The target is the HigA-family addiction module antidote protein from the Vibrio harveyi group.

Target sequence: MRSTKRKPCTVGEVLKLEFLEPLKISNADLAKAIGAHRNTVSNIINGKTALTSDLANKLAAALGNTPEFWLNIQHAVDVWDSKNTFEMTQKNIVPLVKLDSSMLAGGYALA

Starting minibinder sequence: SKREIVEEVMEEMKEELEELSEEERRELFRSAARNMNIPAYTEERARRLIRRFIRAYIDIYLAERENN

Co-folded model of the target and the binder:
Amino acid sequence: MRSTKRKPCTVGEVLKLEFLEPLKISNADLAKAIGAHRNTVSNIINGKTALTSDLANKLAAALGNTPEFWLNIQHAVDVWDSKNTFEMTQKNIVPLVKLDSSMLAGGYALA
Amino acid sequence: SKREIVEEVMEEMKEELEELSEEERRELFRSAARNMNIPAYTEERARRLIRRFIRAYIDIYLAERENN
Repeated sequence: MRSTKRKPCTVGEVLKLEFLEPLKISNADLAKAIGAHRNTVSNIINGKTALTSDLANKLAAALGNTPEFWLNIQHAVDVWDSKNTFEMTQKNIVPLVKLDSSMLAGGYALA
Repeated sequence: SKREIVEEVMEEMKEELEELSEEERRELFRSAARNMNIPAYTEERARRLIRRFIRAYIDIYLAERENN
């Protein structure tokens, strides 16, 4: 399978499957370690909370890895999501930089 | 060593890495090695975490290239 068709794992999926479950860390344990409410951890796992630099730092400190680990995971998801939704977004927004039909009708040239 | 784990994982993924230039593969190695502070609870876990890091890198790279 070509890698461009693969949906990246989310921060929440990696957190749950690679750290919390194998290491027997409860949501409450992590929440206490990072100074957050237990619902915050649940929301991270379920993808309802955006990864911020502050959260990446806290996860890295609590779990013994690096903030870059988490930020790159999230960045891959964001890039994938953007590429899969851009056409629909583009259809619904009038460009502020729109030179094609106006320039042709007015006799302008881009080059 | 932990750097050896990164080398071994990259060799396992070599077909997926073929689209990266030699310089891009070197940068991936340096980035993954820098991130080997991932908790090394077991060698198996270190390998799994490095694979996820490398996968994220490839996914970013390919998404940037292939939708022109």

Every structure and binding outcome here comes from computational prediction, not from measurement.

## Step 1: A56→N

The starting design is the first reference, the design against which a swap is judged. Its A56, in helix 3, rests against target I73. The swap is predicted to destabilize the complex and is dropped. No reliable binding arrangement emerges, so the new contacts are unknown, but a larger, polar amide plausibly fits poorly beside isoleucine.

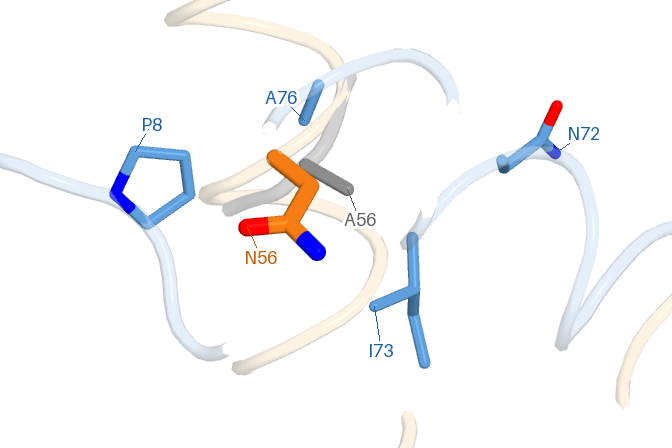
A56→N near target P8, N72, I73 and A76, with the old side chain gray, the new one orange and target residues blue. Each close-up shows one of several predicted models, with close polar atoms joined by dashes; the text counts only contacts that most of the models share.

## Step 2: R48→M

Binder R48, also in helix 3, lies along target E18 and forms a salt bridge with it. Methionine is predicted to destabilize the complex, so arginine stays. The binder's placement is again uncertain. Methionine offers length without charge, which suggests that the salt bridge matters.

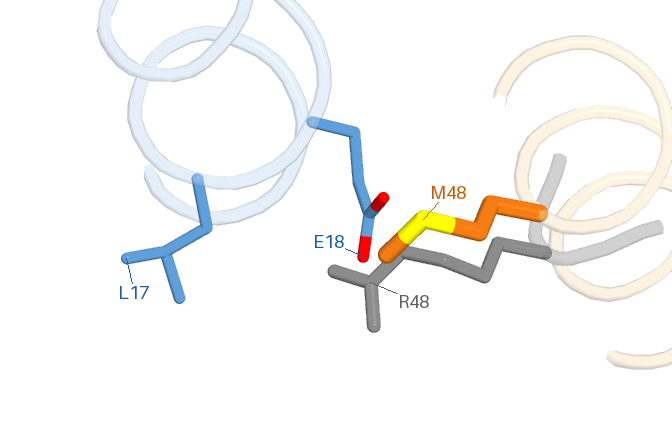
R48→M near target L17 and E18.

## Step 3: E16→D + Y57→L

Neither binder E16, in helix 1, nor Y57, in helix 3, touches the target consistently. Together the swaps are predicted to stabilize the complex, and both enter the reference. D16 remains off the interface, while L57 settles against target N72. Leucine may fit there more easily than a bulky ring, though the two effects cannot be separated.

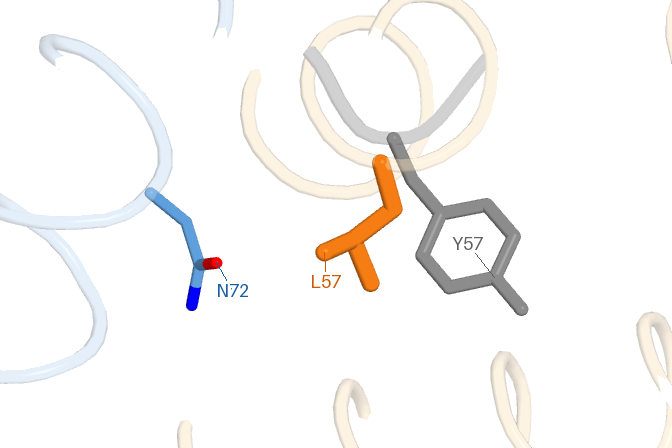
Y57→L beside target N72.

## Step 4: F53→Y

The ring of binder F53, in helix 3, sits against target F69 and N72. Tyrosine is predicted to stabilize the complex greatly and is carried forward. It keeps this packing and adds a hydrogen bond to N72. The likely advantage is its match to a mixed surface, with a ring for the phenylalanine and a hydroxyl for the amide.

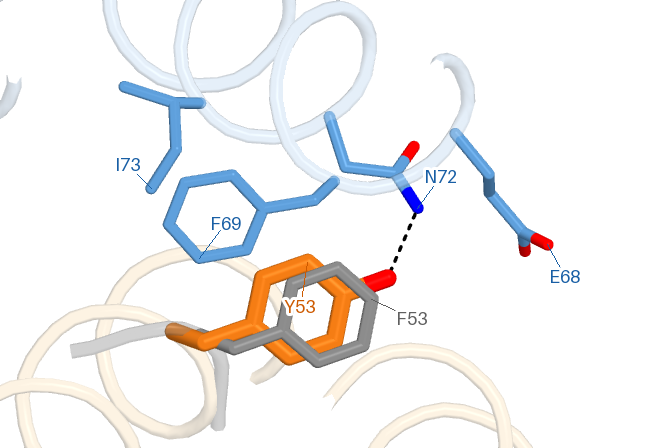
F53→Y among target E68, F69, N72 and I73.

## Step 5: E19→Q

Binder E19 lies in a loop with no lasting partner on the target. The swap leaves predicted stability about the same and is not kept. Q19 finds no partner either, so the charge here seems to matter little.

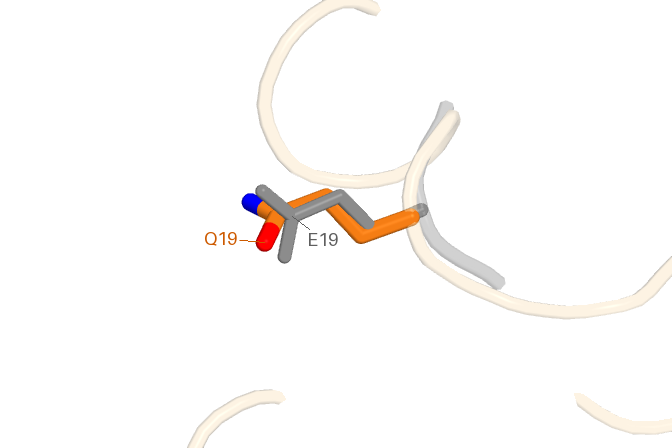
E19→Q, with no target residue close enough to show.

## Step 6: L49→I

In helix 3, binder L49 contacts target E18, F19 and F69. Its isomer is predicted to stabilize the complex and joins the reference. I49 has the same partners, while binder Y53 now also reaches target I73. Branching closer to the backbone may let this hydrophobic cluster fit more snugly.

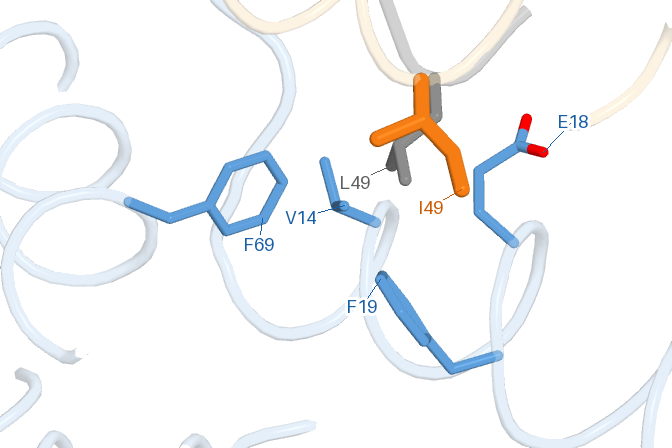
L49→I among target V14, E18, F19 and F69.

## Step 7: Y53→F

Binder Y53 touches target F69, N72 and I73, and is hydrogen-bonded to N72. Removing its hydroxyl is predicted to destabilize the complex, so tyrosine remains. F53 loses the hydrogen bond and the I73 contact, and binder S31, R34 and N35 lose contacts around target T66 and E68. Together with step 4, this suggests that the hydroxyl helps seat the wider interface.

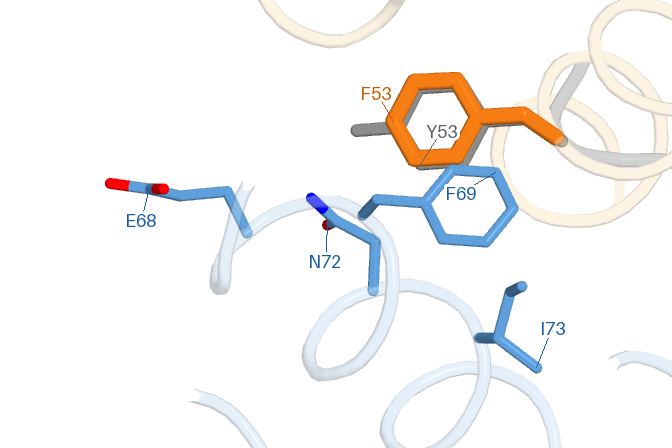
Y53→F among target E68, F69, N72 and I73.

## Step 8: S31→T + R45→I

Binder S31, in helix 2, forms a hydrogen bond with target E68. R45, in helix 3, bonds to the backbone of target E18 and leans on P22. The pair is predicted to destabilize the complex severely and is discarded. T31 only grazes target E68 and N72, while I45 touches P22 and L23 but has no side-chain donor. The lost hydrogen bonds probably outweigh gains elsewhere, though neither swap can be singled out.

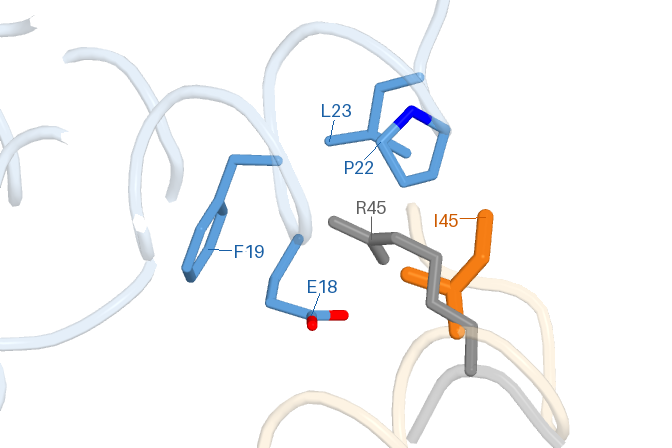
R45→I near target E18, F19, P22 and L23.

## Step 9: I60→L

Further along helix 3, binder I60 covers target N72, H75 and A76. Leucine is predicted to destabilize the complex and is set aside. It trades N72 for V79, and binder N35 loses its packing against target T66. Since both side chains are equally large and nonpolar, shape is the likely cause.

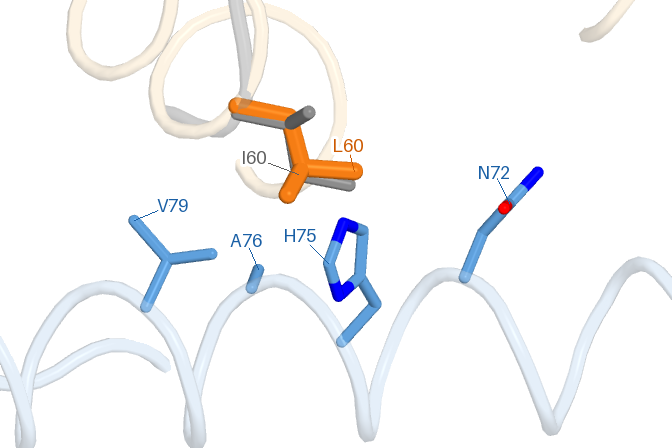
I60→L beside target N72, H75, A76 and V79.

## Step 10: N35→D

Binder N35, in helix 2, nestles against target T66 and E68, with hydrogen bonds to both. With aspartate, the complex is predicted to be destabilized, and the reference stands. D35 keeps the T66 bond but puts a negative charge beside E68. Repulsion would explain why binder S31 and R34 also lose their bonds to that glutamate.

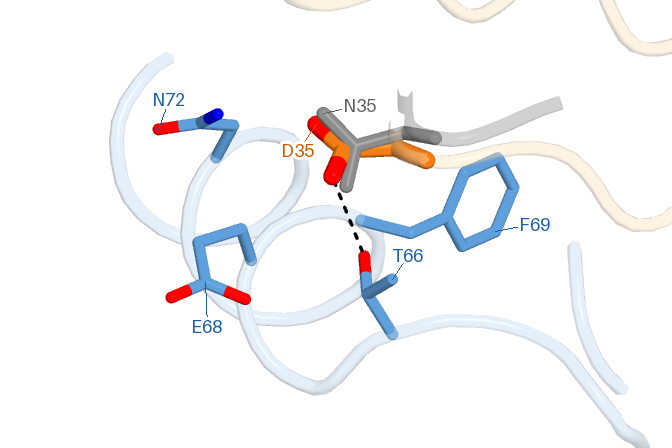
N35→D near target T66, E68, F69 and N72.

## Step 11: E66→R

Near the end of helix 3, binder E66 forms a salt bridge with target K83. Reversing the charge makes little difference to predicted stability and is not adopted. R66 has no persistent target contact, while binder E64 gains a hydrogen bond to target H75. The peripheral salt bridge appears dispensable, or the new bond compensates for it.

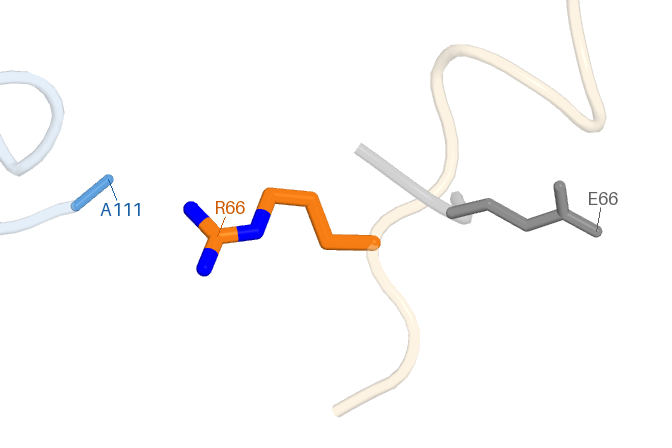
E66→R near target A111, with the old binder overlaid on the new pose.

## Step 12: A56→M

Binder A56 still sits against target I73. Methionine is predicted to destabilize the complex sharply, so alanine is retained. M56 touches target I73 and A76, but binder Y53 loses I73 and N35 loses target E68. The longer side chain probably crowds the interface. With polar and nonpolar replacements both faring worse, small size seems to be what counts.

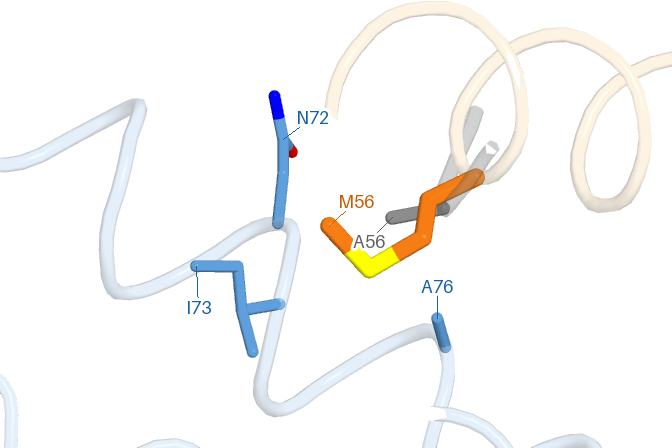
A56→M beside target N72, I73 and A76.

## Step 13: R52→H

Binder R52, in helix 3, runs alongside target E18 and forms a salt bridge with it. Predicted stability is essentially unchanged with histidine, so the reference keeps arginine. H52 contacts target V14 and E18 and forms a hydrogen bond with the latter, which apparently can stand in for the charge pair.

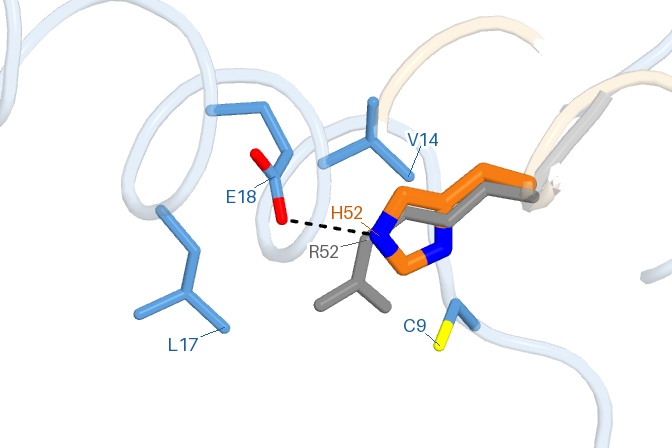
R52→H near target C9, V14, L17 and E18.

## Step 14: N35→K + A63→E

Binder N35 has hydrogen bonds to target T66 and E68, while A63, in helix 3, touches target V79. These swaps are predicted to destabilize the complex strongly, and neither is kept. Salt bridges do form, from K35 to target E68 and from E63 to target K83, but the hydrogen bonds of N35 disappear. Flexible charge pairs may be poor substitutes for a compact amide, although either swap could be responsible.

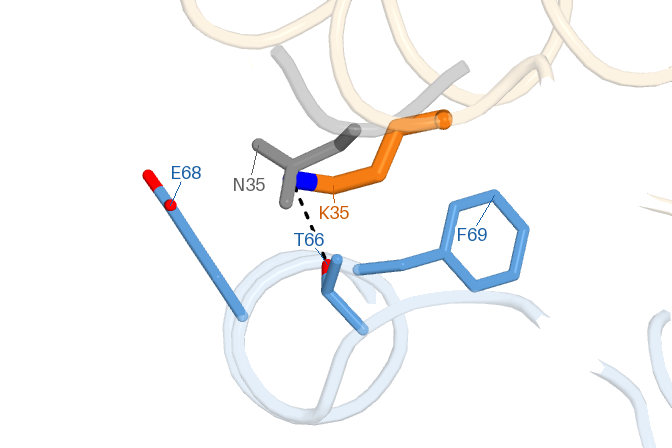
N35→K near target T66, E68 and F69.

## Step 15: L57→S

Binder L57 lies against target N72. Serine is predicted to destabilize the complex markedly and is rejected. S57 forms a hydrogen bond with N72, but leucine's packing is gone and binder Y53 slips from target I73. Nonpolar bulk seems more valuable here than a polar bond, perhaps because it also braces the tyrosine.

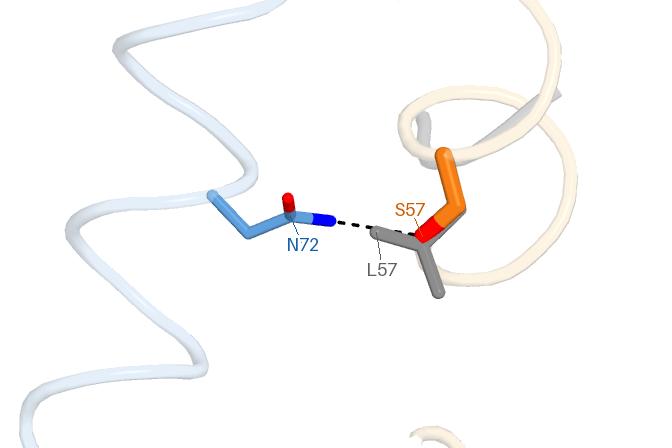
L57→S beside target N72.

## Step 16: R52→A

Binder R52 still provides packing and a salt bridge at target E18. Trimming it to alanine is predicted to destabilize the complex, so it stays. A52 loses E18 and only brushes target I73. Given that histidine is tolerated, the position seems to need a side chain that reaches E18 and bonds to it.

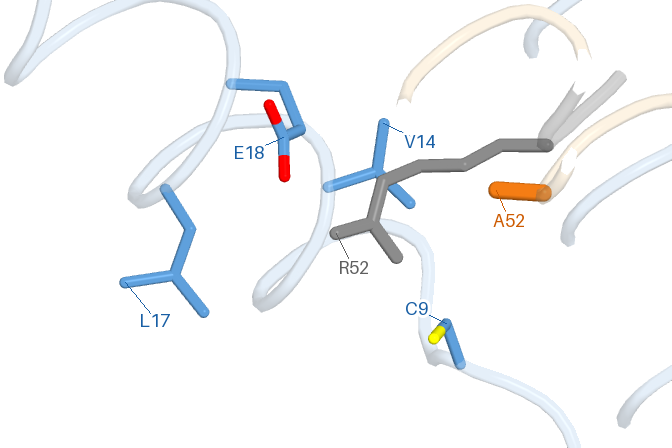
R52→A near target C9, V14, L17 and E18.

## Step 17: I54→L

Binder I54 belongs to helix 3 but makes no regular contact with the target. Leucine is predicted to stabilize the complex and is kept. L54 also stays off the interface. Binder N35 gains target F69, while S31 loses its bond to target E68 and I60 leaves target N72. These shifts do not clearly explain the result; leucine may simply suit the binder's helix better.

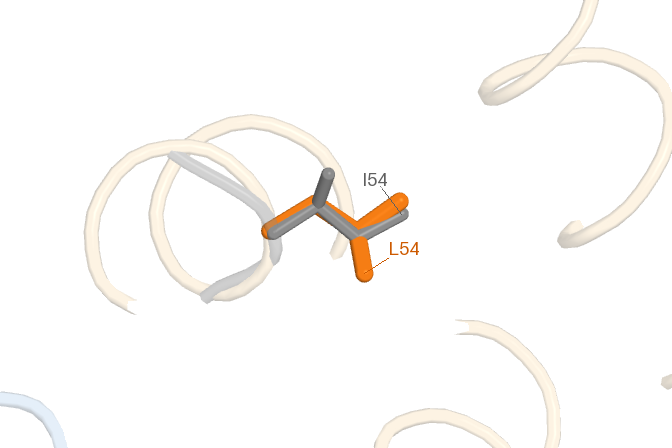
I54→L, with no target residue close enough to show.

## The final design

The best design carries E16→D + L49→I + F53→Y + I54→L + Y57→L. Together these swaps are predicted to stabilize the complex greatly relative to the start, and the interface is modelled with confidence.

Final sequence: SKREIVEEVMEEMKEDLEELSEEERRELFRSAARNMNIPAYTEERARRIIRRYLRALIDIYLAERENN

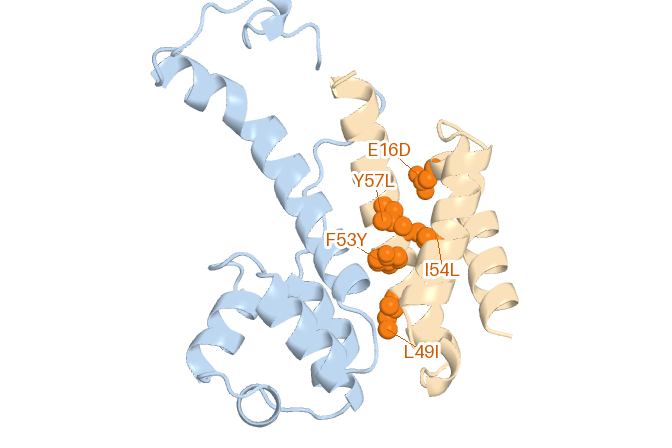
The final complex, with the target pale blue, the binder pale orange and the changed side chains as orange spheres.

The predictions favor a binder whose helix 3 fits closely against target F19, F69, N72, I73, H75 and A76. This calls for tyrosine at binder position 53 to both pack and bond to N72, isoleucine at 49 and 60, a small alanine at 56 and leucine at 57. Behind the interface, leucine is preferred at 54.

Around this core, they favor polar partners for the target's glutamates. Target E18 is served by binder R48, by arginine or histidine at 52, and by R45 at its backbone. Target E68 pairs with binder R34 and N35, whose amide also bonds to T66.

The predictions argue against enlarging binder position 56, shrinking 52 or 57 to alanine or serine respectively, removing the charge at 48, or placing an acid next to target E68. Salt bridges to target K83 show no clear benefit, and a new contact is best judged alongside the ones it displaces.